An isoleucine on a helix near the N terminus stands out in this site, ringed by aromatic and aliphatic side chains from the starting binder. The target is an amidohydrolase from Bacteroidia, possibly a single domain of it, and the binder is a helical miniprotein of 87 residues.

Target sequence: MKNISEYNHLIEKEMEKYRKDSGKILQKFEEKFNKGSIVATHHFSNASPELIGIVKSQLEQAGFRPELIGNKPDGHITLRVSLLKSAGIVA

Starting design: SRKKELLDYINSPEFYKEVEKNEAKAKSPKAKKKVVKIVVKKAAKFLSKKDKKRIKEFVKTLDFKKYTLFELADKSKLFLKYIALEN

Computed backbone of the complex, before any changes:
């Protein structure tokens, strides 16, 4: 059984990995919008809920309204960001 | 099992509900700590008495100045996951 200090080390390591992975995903969203895309998506396949949550939170902090789409048995979840969400076209 | 129930809970959107509710207004270290205590308390319902003490001690180690509310919740989730997976 590990003590709290040992678990803190593992947590810092895993959080560092999530920070790297989320940074790459956010960069891809930014690139799509900079090229003029109005809607951007990212597909998660069996990704940890922590990574998905970090990406969604960072998009919200940047002023976007990201949407999680999917509750599929195969573990696929799509993160969708639309710059025209107020247009009422997307359900 | 109770370990499976814990893992199902911390992996569900319900785990983050209190954080999502308070993220915009809970900016100070004190406000963040209050929210994290609520999050942890809800998960503690699935824990033994010994493990409830362990998660309380873990929360005391968190840096509420440095980390955002979501980061603090994520750290707490990982700690809960690790103790749930102990044999």

That isoleucine is target I11. Binder helices 4 and 5 lie against it and its neighbors I4, Y7 and M15, and helix 5 also reaches a second target helix carrying E50, I54 and S57. Nothing here is measured at the bench; all structures and effects are computed predictions. Each step makes one mutation in the working design, the best one so far, and is compared with it.

## Step 1: K77R

Binder K77, on helix 5, rests against target E50 and forms a salt bridge with it. With arginine in its place, the design ranks about the same, and lysine stays. R77 preserves the salt bridge and also reaches target P49, which suggests that either positive side chain serves this glutamate.

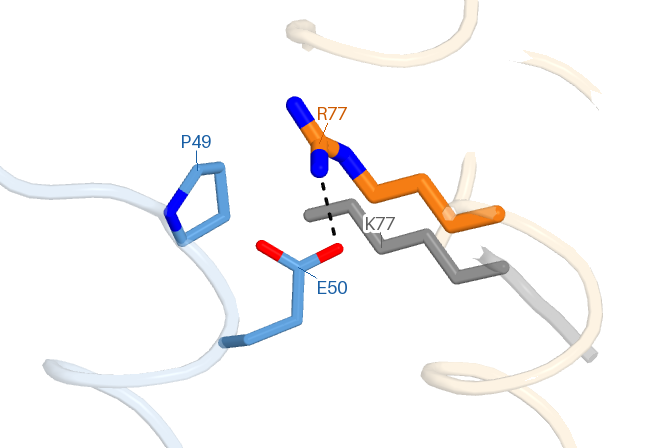
K77R beside target P49 and E50, with the old side chain in gray, the new one in orange and target residues in blue. Only one of the repeated predictions is pictured each time, with dashes for its possible hydrogen bonds; a bond that most other predictions lack is treated as absent in the text.

## Step 2: L78V

This mutation shortens a helix 5 leucine that sits among target I11, E14, M15 and Y18. The variant ranks far lower and is dropped. It has no reliable bound structure to inspect. Valine probably cannot reach as far into this largely nonpolar patch, and its branch next to the backbone is less suited to a helix.

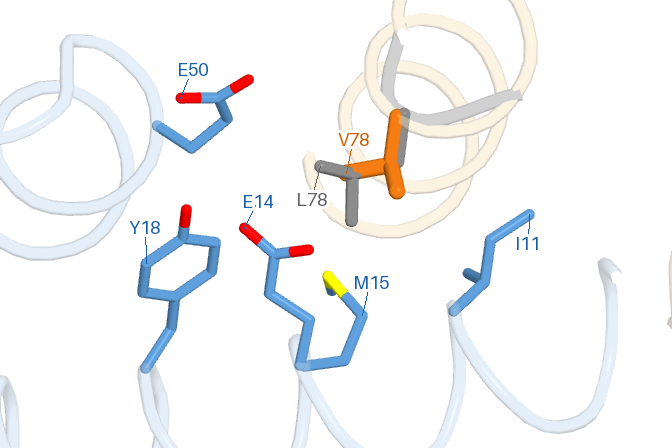
L78V with target I11, E14, M15, Y18 and E50.

## Step 3: K75M

On binder helix 5, K75 lies across target I11 and M15 and ends in a salt bridge to target E12. The methionine variant is expected to be a stronger binder and becomes the working design.

M75 retains both nonpolar contacts without the salt bridge. A flexible, uncharged chain plausibly suits this greasy surface better than one carrying a charge. Shifts elsewhere may contribute: binder E23 gains a hydrogen bond to target S57 and binder Y67 meets target R19, although binder L78 loses touch with target M15.

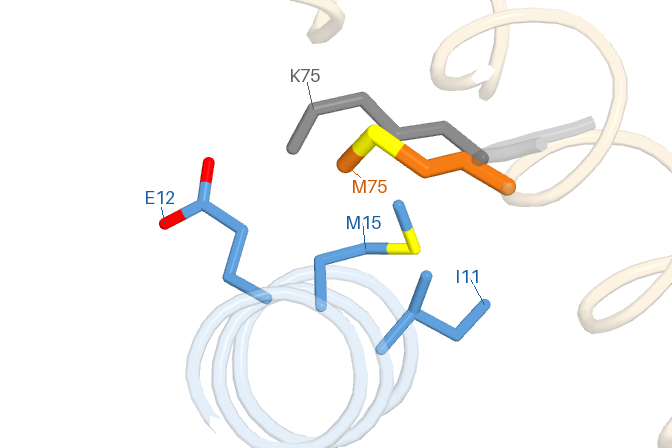
K75M with target I11, E12 and M15.

## Step 4: E23A

Binder E23, on helix 2, now hydrogen bonds to target S57 but also lies near the negative charge of target E60. Cut back to alanine, the design ranks lower, so glutamate remains. A23 makes no consistent contact with the target. Reaching S57 appears to be worth more than relief from the nearby like charge.

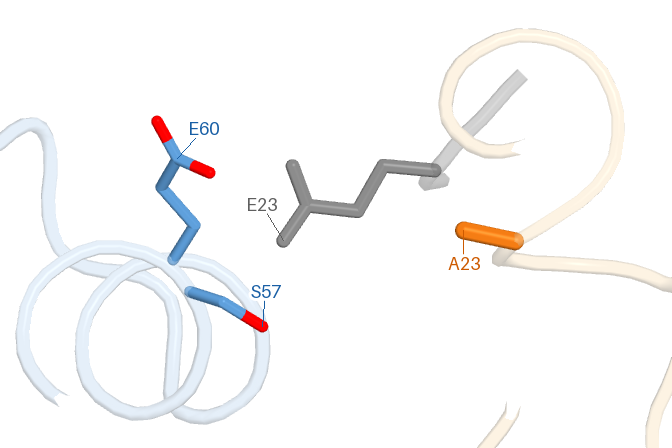
E23A with target S57 and E60.

## Step 5: E71L

Leucine replaces a helix 5 glutamate that touches target M15 and I54 and pairs with target R19. The result is expected to be a far weaker binder and is set aside. The prediction cannot place it on the target with confidence. Leucine could in principle suit the nonpolar neighbors, so losing the charge partner for R19 is a likely cause.

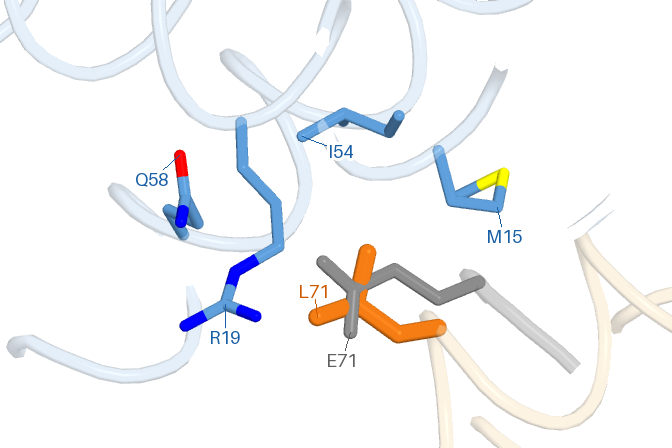
E71L with target M15, R19, I54 and Q58.

## Step 6: E57F

Binder E57, on helix 4, only grazes target I4. A phenylalanine here ranks far lower, leaving the working design unchanged. No dependable complex emerges, and the faint original contact does not explain so large an effect. The rigid ring may be too bulky for this spot.

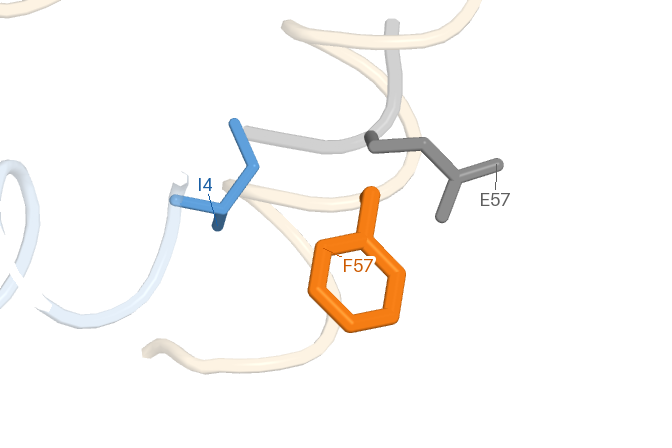
E57F with target I4.

## Step 7: D74N

Binder D74, on helix 5, lies against target M15 and E50, and asparagine offers nearly the same shape without the charge. This design ranks far higher, and D74N joins K75M in the working design.

N74 makes only light contact with target M15, Y18, E50 and I54, so the likely benefit is the removal of a negative charge from beside E50 and its nonpolar surroundings. The wider interface also adjusts. Binder K32 and T68 gain hydrogen bonds to target Q61 and S57, respectively, and binder E57 settles against target I4. Meanwhile, binder E23 loses its hydrogen bond to target S57, and binder K81 its salt bridge to target E50.

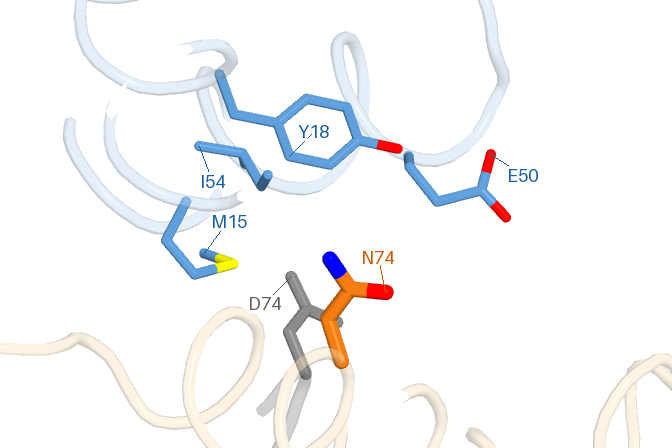
D74N with target M15, Y18, E50 and I54.

## Step 8: F58R

The ring of binder F58, on helix 4, covers target I4, N8 and I11. With arginine there, the design is expected to be a much weaker binder, and phenylalanine is retained. The variant's binding mode is unresolved. The mutation probably strips nonpolar cover from the two isoleucines and puts a charge where water has poor access.

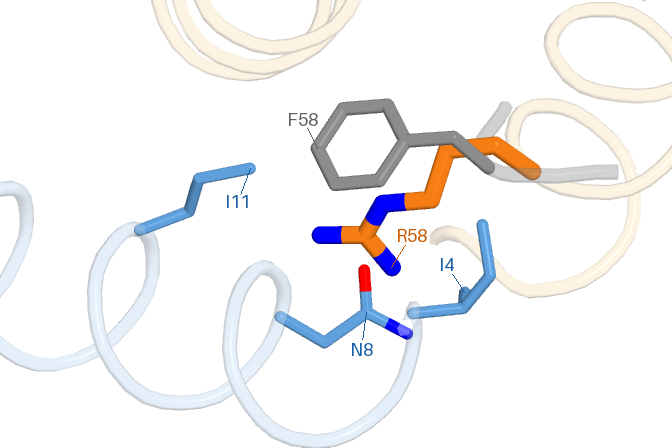
F58R with target I4, N8 and I11.

## Step 9: E71I

In the current working design, binder E71 hydrogen bonds to target Q58 as well as pairing with R19 and touching M15 and I54. Isoleucine ranks far lower and is not carried forward. Like leucine, it yields no trustworthy complex. Together the two results suggest that this position, between the target's helices, needs a polar tip for R19 and Q58 that hydrocarbon cannot supply.

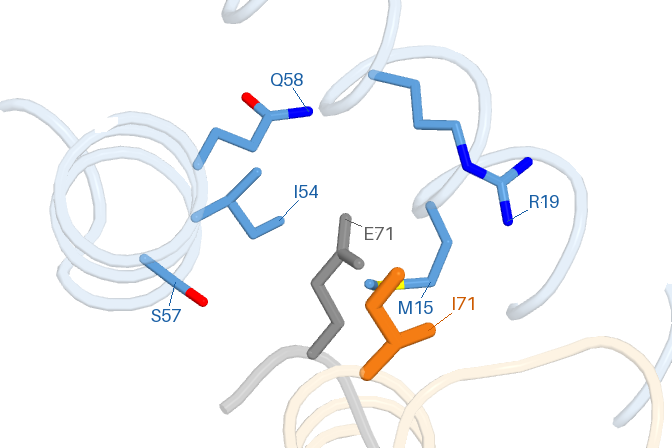
E71I with target M15, R19, I54, S57 and Q58.

## Step 10: T68L

Binder T68, in the loop before helix 5, hydrogen bonds to target S57 and nestles against S57, Q58 and Q61. A weaker binder is expected from the change to leucine, so threonine stays.

L68 still touches target S57 and Q58 but loses the hydrogen bond and the Q61 contact. Hydrogen bonds from binder K32, K66 and E71 to the target also disappear. A small hydroxyl side chain seems to fit this polar patch and help hold its neighbors in position.

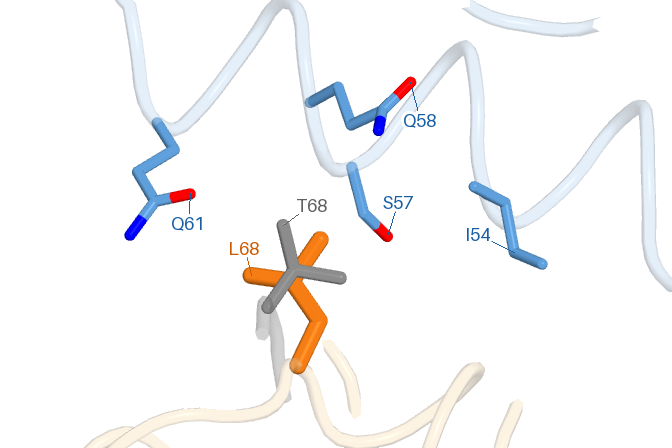
T68L with target I54, S57, Q58 and Q61.

## Step 11: F70W

On helix 5, binder F70 lies over target G53, flanked by E50, I54 and S57. Enlarging it to tryptophan gives a design that ranks lower and is discarded.

W70 reaches target P49 but leaves S57. Binder Y16 picks up contacts with target P49 and E50, while binder E23, K32 and E57 lose contacts elsewhere. The larger ring may nudge the binder out of its seating, with the added contacts failing to compensate.

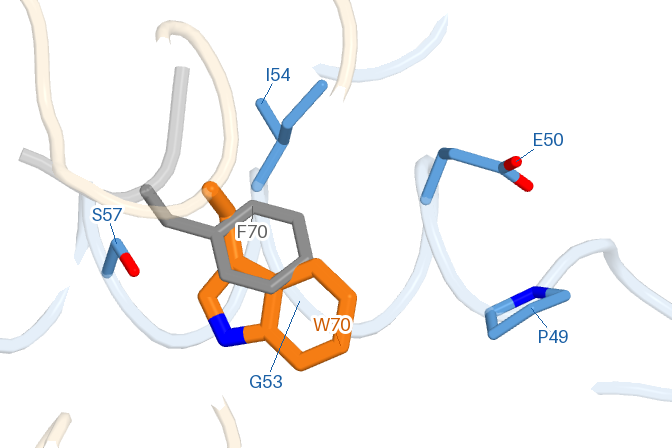
F70W with target P49, E50, G53, I54 and S57.

## Step 12: E57A

Binder E57 now rests on target I4, and this mutation trims it to alanine. The ranking is essentially unchanged, as is the working design. A57 just brushes I4. Since the glutamate appears dispensable, the earlier phenylalanine result more likely reflects the added ring than the missing charge.

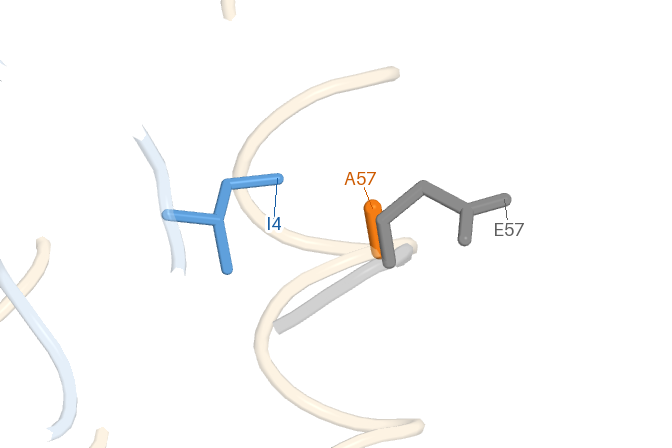
E57A with target I4.

## Step 13: Y82S

Binder Y82, toward the end of helix 5, spans target Y7, L10 and I11. The serine variant is expected to be a far weaker binder and is not adopted. S82 reaches only Y7. New hydrogen bonds appear from binder E23 and Y67 to the target, but they apparently cannot make up for the lost nonpolar cover over L10 and I11.

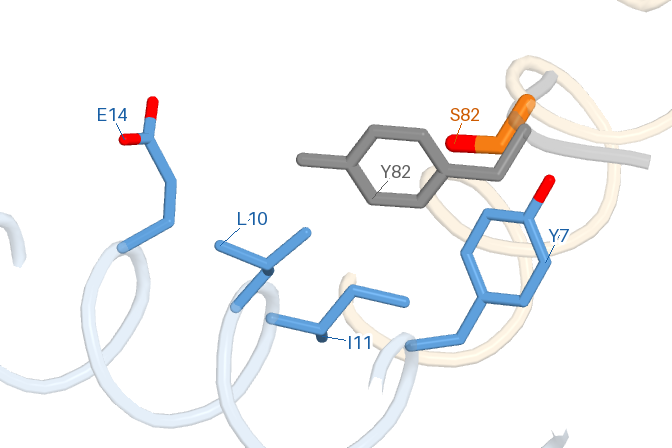
Y82S with target Y7, L10, I11 and E14.

## Step 14: T61Q

On binder helix 4, T61 forms a hydrogen bond with target N8. Glutamine ranks about level with it, and the working design keeps threonine. The longer side chain maintains the bond and also leans on N8, while binder K32 loses its hydrogen bond to target Q61. Either polar residue seems an adequate partner for N8.

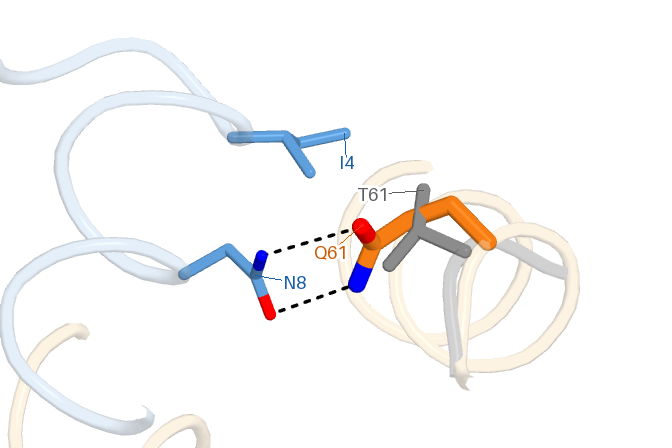
Binder mutation T61Q with target I4 and N8.

## Step 15: Y82L

Leucine takes the place of the binder tyrosine that covers target Y7, L10 and I11. Expected binding is about as strong as before, and tyrosine remains. L82 contacts both Y7 and I11, though not L10. Set beside serine, this suggests that enough nonpolar bulk to reach I11 matters more than an aromatic ring or a hydroxyl.

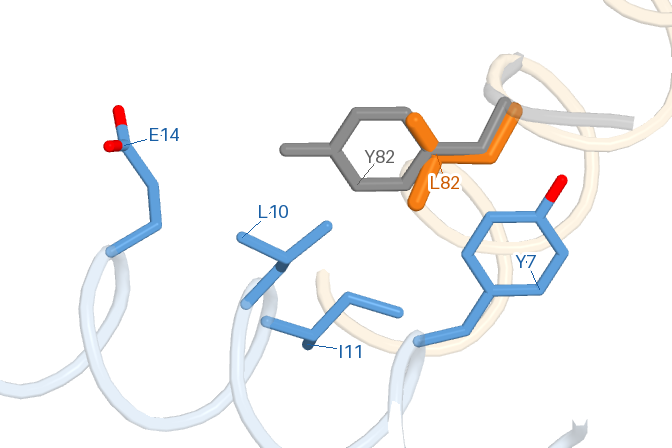
Y82L with target Y7, L10, I11 and E14.

## Step 16: K50D

This mutation reverses the charge of a helix 4 lysine that makes only glancing contact with target M1. The design ranks much as it did, and the change is not kept. Binder D50 has no lasting contact with the target, so the position is probably too peripheral for its charge to matter.

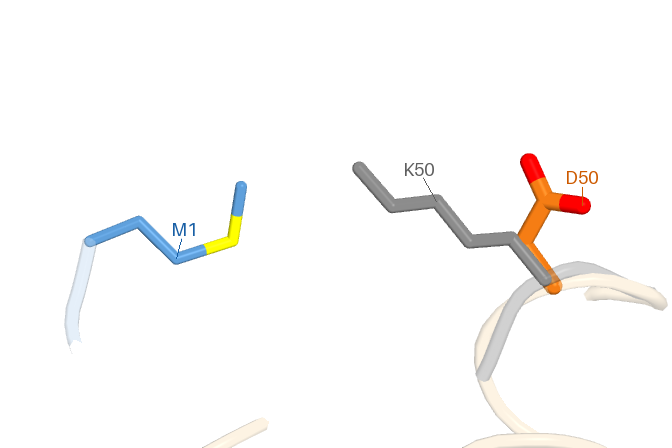
K50D with target M1.

## Step 17: M75I

Binder M75 lies on target I11 and M15, and isoleucine offers similar size with a branched shape. The variant ranks far lower, so methionine stays. No convincing bound arrangement is predicted. Lysine and methionine, which both fit here, are long, flexible and unbranched, suggesting that the position depends on shape as well as nonpolar character.

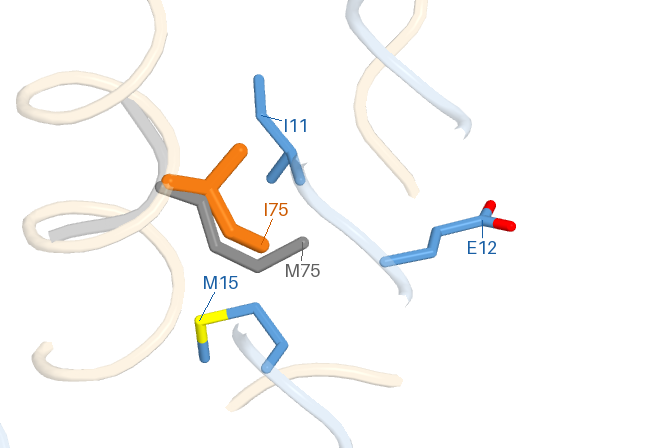
M75I with target I11, E12 and M15.

## The resulting design

The best design overall carries K75M and D74N. It ranks far higher than the starting design, and its interface is predicted with confidence.

Final sequence: SRKKELLDYINSPEFYKEVEKNEAKAKSPKAKKKVVKIVVKKAAKFLSKKDKKRIKEFVKTLDFKKYTLFELANMSKLFLKYIALEN

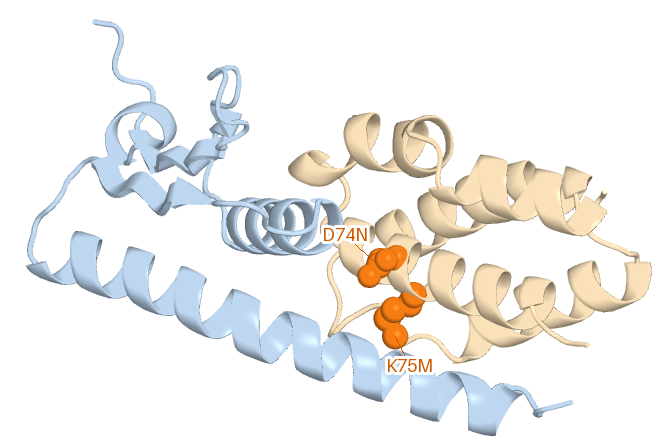
The final complex, with the target in pale blue, the binder in pale orange and the changed side chains, N74 and M75, as orange spheres.

## What this target wants

The predictions favor a nonpolar core around target I11, built from binder F58, M75, L78, F79 and Y82, though F79 is untested by mutation. They prefer phenylalanine to arginine at 58, methionine to lysine or isoleucine at 75, and leucine to valine at 78. Position 82 accepts tyrosine or leucine, while serine appears too small.

Beside that core, they favor neutral asparagine at binder position 74, near target E50, and glutamate at 71 to meet target R19 and Q58. Along the second target helix, phenylalanine at binder 70, threonine at 68 and glutamate at 23 each fare better than the alternative tried. There is more freedom at binder 77 (lysine or arginine), 61 (threonine or glutamine), 57 (glutamate or alanine) and 50 (lysine or aspartate).

In the binder, the predictions argue against shortening the core side chains too far or branching them next to the backbone, leaving an acid at 74, making 68 or 71 purely hydrophobic, and adding aromatic bulk at 57 or 70.